The target was a Ner-type winged helix-turn-helix DNA-binding domain from an unclassified member of the Zetaproteobacteria, possibly one domain of a longer protein. Domains of this family typically recognize DNA. The binder was an antibody Fv, a heavy chain paired with a light chain. Everything below, structures and outcomes alike, was computed; nothing was measured in an assay.

Target sequence: MKPVQIKAALILTGRSQIDIANDLGVHVSRVNEVINNRSANKRIRIAIAKIVEKDVKAIWPDEAYRRPNGRIIEPARAAA

Starting binder, heavy then light chain: VH: EVQLQESGPSLVKPSQTLSLTCSVTGDSITSRQWSWIRKFPGNKLEYMGYINQSGDTYYHPSLKSRISITRDTSKNQHYLQLSSVTTEDTATYYCANKKGEYWGEGTLVTVSA VL: DIVLTQSPATLSVTPGDSVSLSCRASQSVDFLLHWYQQKSHESPRLLIKYARTLESGIPSRFSGSGSGTDFTLSINSVETEDFGMYFCQQVLDDSYTFGGGTKLEIK

A model of the two together, with the target as the first chain:
Amino acid sequence: MKPVQIKAALILTGRSQIDIANDLGVHVSRVNEVINNRSANKRIRIAIAKIVEKDVKAIWPDEAYRRPNGRIIEPARAAA
Amino acid sequence: EVQLQESGPSLVKPSQTLSLTCSVTGDSITSRQWSWIRKFPGNKLEYMGYINQSGDTYYHPSLKSRISITRDTSKNQHYLQLSSVTTEDTATYYCANKKGEYWGEGTLVTVSA
Amino acid sequence: DIVLTQSPATLSVTPGDSVSLSCRASQSVDFLLHWYQQKSHESPRLLIKYARTLESGIPSRFSGSGSGTDFTLSINSVETEDFGMYFCQQVLDDSYTFGGGTKLEIK
């Protein structure tokens, strides 16, 4: 899913990124990074997936392509 | 409003396959994830498994060799099959959405010779 | 499997009492825990989702607390319709394990 689709799905549930961050004991910036495909944090991905009622693979179907610094770039979508 | 109803035989013989239907109204079965849960005598609940929006299935490890969950999107139904049943499979069987918001009324299935 | 241990197994109370039901997980489930009520001859009813969020239509006398391994369902001023079974469920992994339940009964 694209970041805007994930944000829209969360709005429909009534749970904010701050709510998720507080529930996990993490900074809201970490939740935002996962939503914007800048992090593949498993705890945050699982939490988002459960809240929006989708499997992790349905939201993030491919393993994120990682830079050496651990930052995620978009999955390979060129030429598709 | 989303409504669920279980149907199928109330009596099954040992070694046979238990087959149940969950009929869903008020929503498309491809829009949600759907679970089967059973309640044993003595008020113990067991989560059996679910089917996701794409038709992929996930089963409790203790049942994985005997369970099948399938669907028919044209009938808006999903199905439970449990093979090689024993008297220990006697329970009330429920279908629900995976989030737990909507449940069927349940159907008692007795496994007896 | 993640094991959920509910205590007490039975809780006998008079209407108007306030009570707390415990659910303890064998490993952290973060906030991914639901609470259900099941009255005699009824289907389970979702009360609390994600440890603390009250499901729509559930009376405000019900509340949930806890995270990680230690969770509590509280009922402030038990009413006669509240008697029945209460179950917790972890929704972290694909086993979706239920607790053994607590029976809330009239004293």

Residues are numbered sequentially along each chain, so these are not standard antibody numbers.

The target's site combined a helical face with a neighboring loop. The helices supplied D23, L24, R43, I46, A47, K50, I51 and K57; R15, E53, K54 and D55 came from loops. It was therefore a small greasy patch (L24, I46, A47, I51) ringed by charges of both signs. In the starting model, the heavy chain mostly faced the acidic loop at E53 and D55, while the light chain covered the helices. Light F31 lay against D23, L24, A47 and I51, and light Y50 against R15, K50 and I51. Each trial below edited the current lead, and was judged against it.

Trial 1 made two heavy-chain edits, N52S in CDR-H2 and K99A in CDR-H3. N52 hydrogen-bonded to the target's D55. K99 rested against E53 and its side chain hydrogen-bonded to the backbone of I51. The predicted affinity conferred by N52S and K99A together exceeded that of the starting design, and both were carried forward. S52 kept the bond to D55, and A99 still touched E53 but lost the bond to I51. Nearby, heavy Q33 shifted its contact from E53 to K54. The smaller side chains may simply have fitted more easily, though the trial could not say which edit mattered.

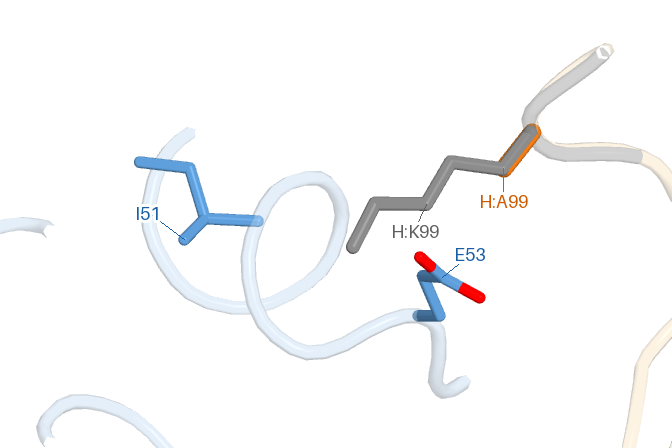
Close-up of heavy K99A near the target's I51 and E53, with the old side chain in gray, the new one in orange and target residues in blue. Only one of the repeated predictions is pictured each time, with dashes for its possible hydrogen bonds; a bond that most other predictions lack is treated as absent in the text.

Trial 2 edited heavy Q33Y in CDR-H1 and heavy A99K, the latter restoring the original lysine. Q33 touched K54 and hydrogen-bonded to D55; A99 lay against E53. Were the binder to take on this pair, the predicted result would be a large loss of binding, so the current lead stayed. Y33 actually gained contacts, touching E53, K54 and D55 and hydrogen-bonding to D55 through both its side chain and its backbone, and K99 regained its bond to the backbone of I51. But heavy S52 lost its bond to D55, and heavy Q53 its bond to the backbone of E53. One inference is that the bulkier side chains disturbed these neighbors.

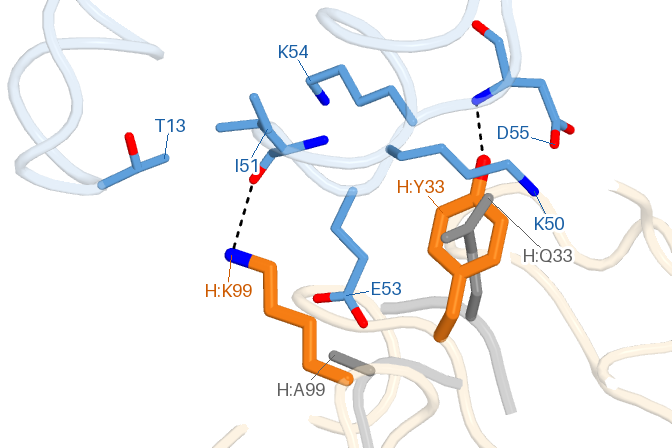
Close-up of heavy Q33Y and A99K, with the target's I51, E53, K54 and D55 among the residues drawn.

Trial 3 paired heavy Q33N with light L92K in CDR-L3. Q33 again touched K54 and bonded to D55, while L92 made only slight contact with I46 and K50. With these edits applied, binding was predicted to go down, plainly though not drastically, and neither was kept. N33 merely grazed E53, and K92 contacted the helix as lightly as L92 had. The bonds from heavy S52 and Q53 disappeared again, although light D94 gained a salt bridge with K50. Asparagine is shorter than glutamine, so it probably could not reach as far; the share owed to L92K is unknown.

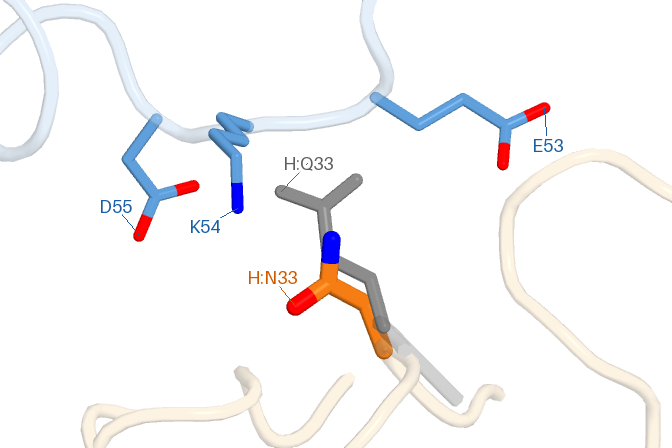
Close-up of heavy Q33N beside the target's E53, K54 and D55.

Trial 4 turned to the light chain, with F31N in CDR-L1 and T53Q in CDR-L2. F31 covered D23, L24, A47 and I51, the greasiest part of the site, and T53 hydrogen-bonded to R15. Carrying both edits, the binder was predicted to bind far worse than the current lead, which remained in place. The model could not place the variant reliably, so there were no new contacts to read. A likely contributor is the swap of a large nonpolar side chain for a small polar one at position 31, but T53Q was not tested apart from it.

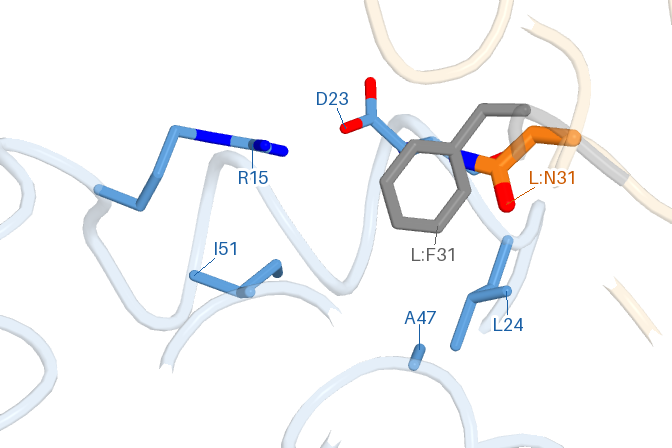
Close-up of light F31N, with the target's R15, D23, L24, A47 and I51.

Trial 5 combined heavy K98E in CDR-H3 with light Y96T in CDR-L3. K98 sat close to the target's K50, a pairing of like charges, and Y96 hydrogen-bonded to that same lysine. The predicted affinity conferred by the two edits trailed that of the current lead by a wide margin, and they were dropped. Reversing the charge at 98 might have been expected to ease a repulsion, yet no dependable pose emerged to show what happened instead. The cause stays open.

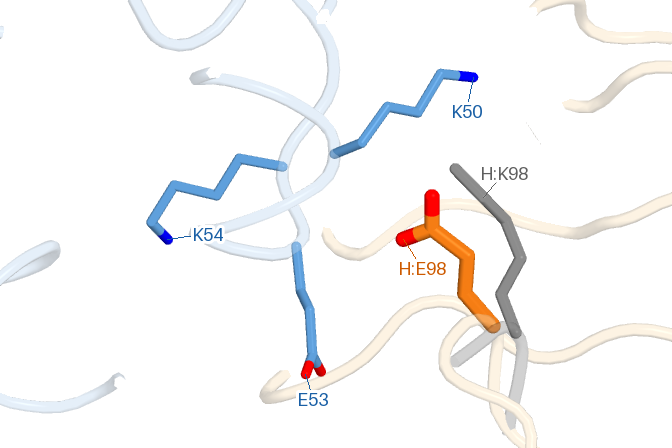
Close-up of heavy K98E, laid onto the earlier design's pose, with the target's K50, E53 and K54.

Trial 6 made a single edit, light Y50W in CDR-L2. Y50 lay against R15, K50 and I51, and its side chain hydrogen-bonded to the backbone of K50. Were the binder to take on Y50W, the predicted result would be essentially no change in binding, so tyrosine was retained. W50 covered the same three residues without the hydrogen bond. Its larger aromatic surface may have offset that loss.

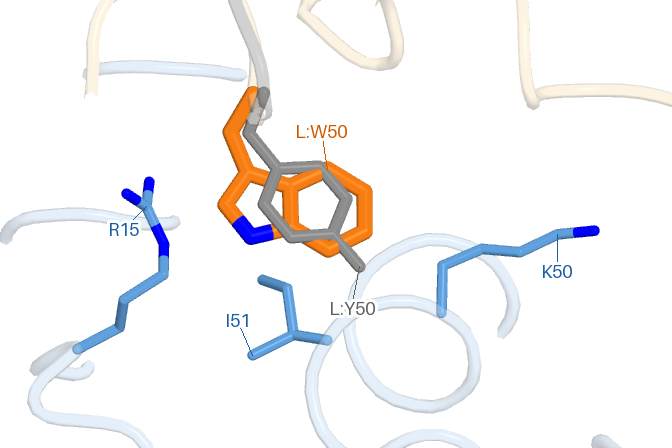
Close-up of light Y50W against the target's R15, K50 and I51.

Trial 7 returned to the same position with light Y50F, again alone. The tyrosine being replaced still had its contacts with R15, K50 and I51 and its bond to the backbone of K50. With Y50F applied, binding was predicted to go up, and F50 joined the current lead. The contacts with all three residues survived and the hydrogen bond did not. Since this edit chiefly removes a hydroxyl, the likely inference is that a purely nonpolar ring suited the spot better than one polar bond did.

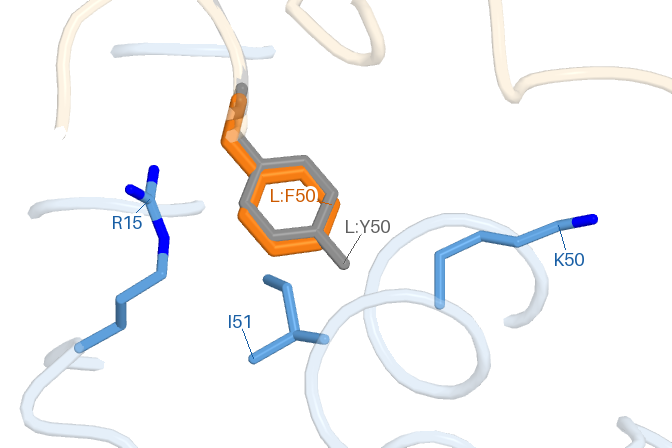
Close-up of light Y50F against the target's R15, K50 and I51.

Trial 8 edited heavy S52R and light D30N. S52 hydrogen-bonded to D55; D30, in CDR-L1, touched L24 and formed a salt bridge with R43. Carrying both, the binder was predicted to bind far worse than the current lead, which was left unchanged. No trustworthy pose was produced. Asparagine has no charge with which to keep the salt bridge to R43, a plausible part of the loss, but the effect of S52R cannot be separated from it.

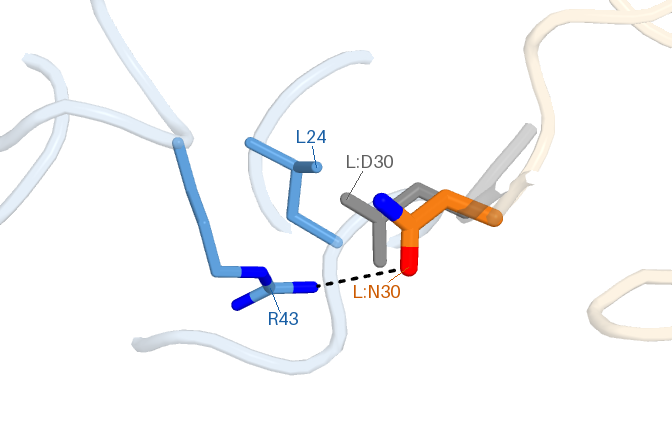
Close-up of light D30N near the target's L24 and R43.

Trial 9 tried heavy Q33E with light E55L in CDR-L2. Q33 touched K54 and bonded to D55, whereas E55 had no steady contact with the target. The predicted affinity conferred by this pair trailed that of the current lead, a plain loss, and Q33 and E55 stayed. E33 now sat near D55, acid facing acid, and heavy Q53 lost its bond to the backbone of E53. Heavy K98 did gain a salt bridge with D55. Repulsion between E33 and D55 is the likeliest reason, though E55L may have contributed.

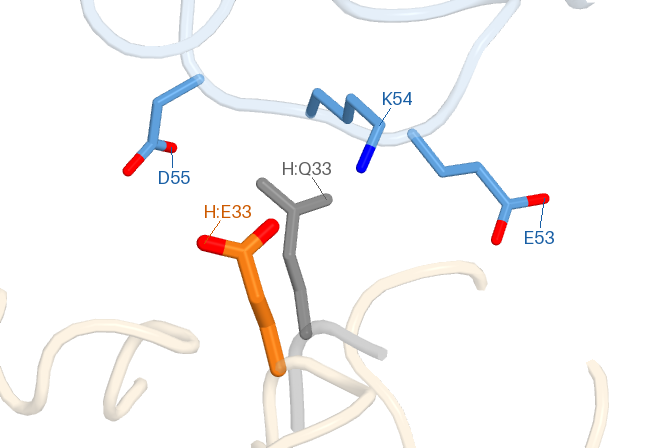
Close-up of heavy Q33E beside the target's E53, K54 and D55.

Trial 10 joined heavy S52Y to light F50D. S52 held its hydrogen bond to D55, and F50 lay across R15, K50 and I51. Were the binder to take on these edits, the predicted result would be a large loss of binding, and the current lead stood. Again the model gave no pose worth interpreting. Aspartate could in principle attract R15 and K50, but it gives up the nonpolar ring, which probably cost more; S52Y may also share the blame.

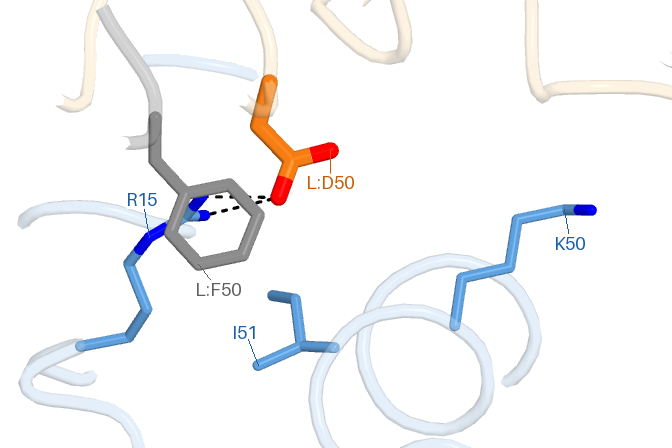
Close-up of light F50D near the target's R15, K50 and I51.

Trial 11 made two light-chain edits in CDR-L3, V91I and S95I. V91 hydrogen-bonded to K50 through its backbone, and S95 had no steady contact with the target. With both applied, binding was predicted to go up, and both were carried forward. The edited residues' own contacts did not change: I91 kept its backbone bond and I95 still touched nothing steadily. The differences lay elsewhere. Heavy R32 formed a salt bridge with E53, heavy Y50 came to rest against D55, and heavy Y58 hydrogen-bonded to K57, while light Y96 lost its bond to K50. How the edits brought this about is not evident from the contacts.

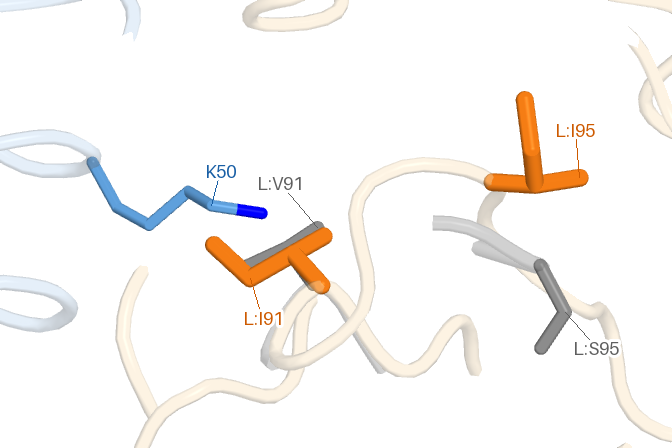
Close-up of light V91I and S95I near the target's K50.

Trial 12 paired light F31Q with light F50Y, the second restoring the original tyrosine. F31 covered D23, L24, A47 and I51; F50 covered R15, K50 and I51. Carrying both, the binder was predicted to bind far worse than the current lead, so both phenylalanines remained. No reliable pose was available. Each edit added polarity where a nonpolar ring had met the target, which may explain the loss without dividing it between them.

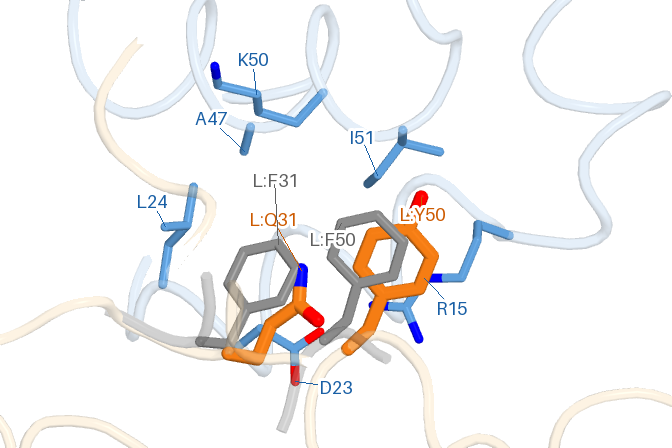
Close-up of light F31Q and F50Y, with the target's D23, L24, A47, K50 and I51 among the residues drawn.

Trial 13 placed two acids in the light chain, F50E and I91E. F50 had its usual contacts with R15, K50 and I51, and I91 its backbone bond to K50. The predicted affinity conferred by the pair fell far below that of the current lead, and neither edit was kept. The pose was too uncertain to read. Despite the basic residues nearby, exchanging two nonpolar side chains for charged ones was probably unfavorable.

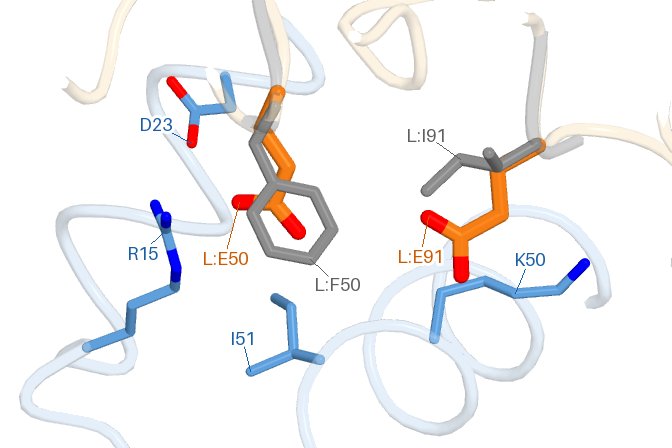
Close-up of light F50E and I91E, laid onto the earlier design's pose, with the target's R15, D23, K50 and I51.

Trial 14 made gentler changes at two light-chain positions, F31Y and I91L. F31 still covered D23, L24, A47 and I51, and I91 still bonded to K50 through its backbone. Were the binder to take on both, the predicted result would be a large loss of binding, and the current lead was unchanged. With no settled pose, the contacts cannot explain so steep a drop. The hydroxyl added at 31 may have been unwelcome against the greasy patch, but I91L could equally be responsible.

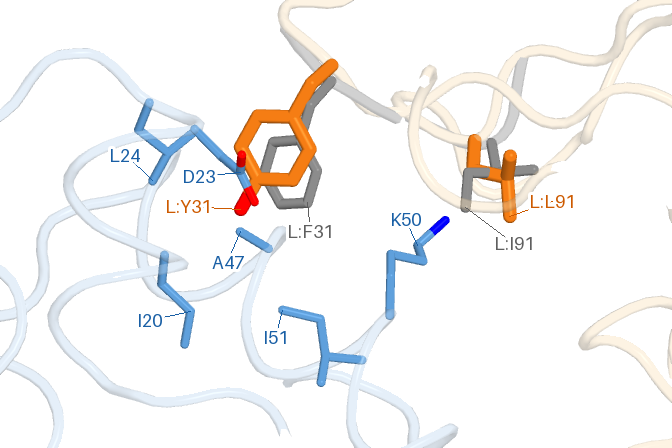
Close-up of light F31Y and I91L, laid onto the earlier design's pose, with the target's D23, L24, A47, K50 and I51 among the residues drawn.

Trial 15 tested light I91D by itself. I91 contributed its backbone bond to K50. With I91D applied, binding was predicted to go down sharply, and isoleucine stayed. Yet D91 kept the backbone bond, touched K50 and added a salt bridge to it; the only listed loss was heavy Y50's contact with D55. The new charge pairing presumably did not repay the loss of a nonpolar side chain.

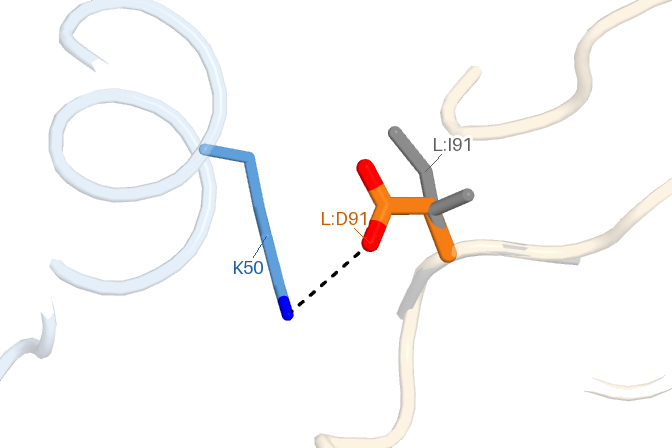
Close-up of light I91D beside the target's K50.

Trial 16 edited heavy D56N in CDR-H2 and heavy E101Y in CDR-H3. D56 formed a salt bridge with K57, while E101 sat near E53, like charge to like. Carrying both, the binder was predicted to bind far worse than the current lead, and the edits were discarded. No dependable pose was obtained. Losing the charge that paired with K57 is one plausible cause, but E101Y was never tried alone.

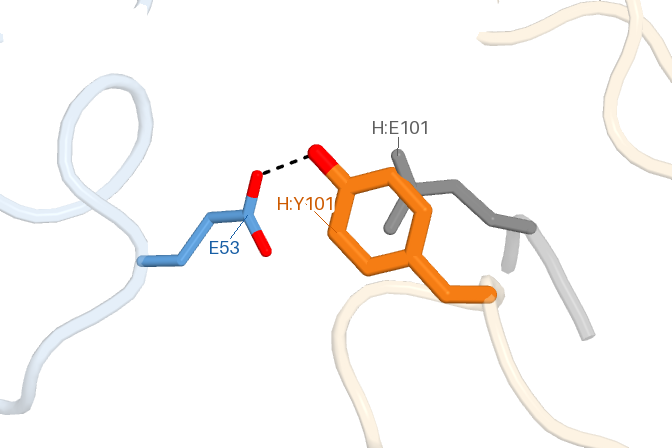
Close-up of heavy E101Y near the target's E53.

The overall best design was therefore the one reached in trial 11, carrying heavy N52S and K99A with light Y50F, V91I and S95I. It was predicted to bind far better than the starting design, with a confidently modelled interface.

Final binder, heavy then light chain: VH: EVQLQESGPSLVKPSQTLSLTCSVTGDSITSRQWSWIRKFPGNKLEYMGYISQSGDTYYHPSLKSRISITRDTSKNQHYLQLSSVTTEDTATYYCANKAGEYWGEGTLVTVSA VL: DIVLTQSPATLSVTPGDSVSLSCRASQSVDFLLHWYQQKSHESPRLLIKFARTLESGIPSRFSGSGSGTDFTLSINSVETEDFGMYFCQQILDDIYTFGGGTKLEIK

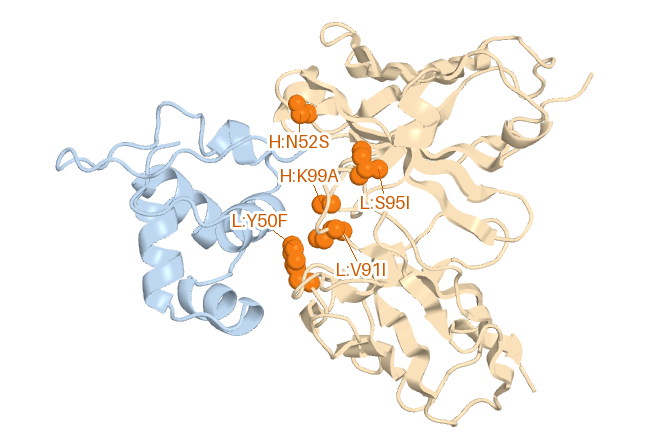
The whole final complex, with the target in pale blue, the binder in pale orange and the side chains that differ from the start as orange spheres.

For this target, the predictions favored a nonpolar light-chain center with a polar, well-fitted heavy-chain edge. At light 50, phenylalanine was best: tyrosine and tryptophan, compared directly, were about equal to each other and behind it, and acids fared badly in combination with other edits. At light 31, phenylalanine is the choice to keep, since asparagine, glutamine and even tyrosine all appeared in much weaker variants, though always with a partner edit. Light 91 favored isoleucine; aspartate failed there on its own, even with a new salt bridge.

On the heavy chain, glutamine at 33 suited the loop at K54 and D55 better than tyrosine, asparagine or glutamate, with the caveat that each came with a second edit. Small residues, serine at 52 and alanine at 99, were favored as a pair. Light D30 and heavy D56 are best left acidic, facing R43 and K57, although neither was tested alone. What to avoid, on these predictions, is polarity or charge in place of the light chain's nonpolar contacts, bulk at heavy 33 or 52, and an acid set beside D55. A new contact, even a salt bridge, was no guarantee of a better prediction.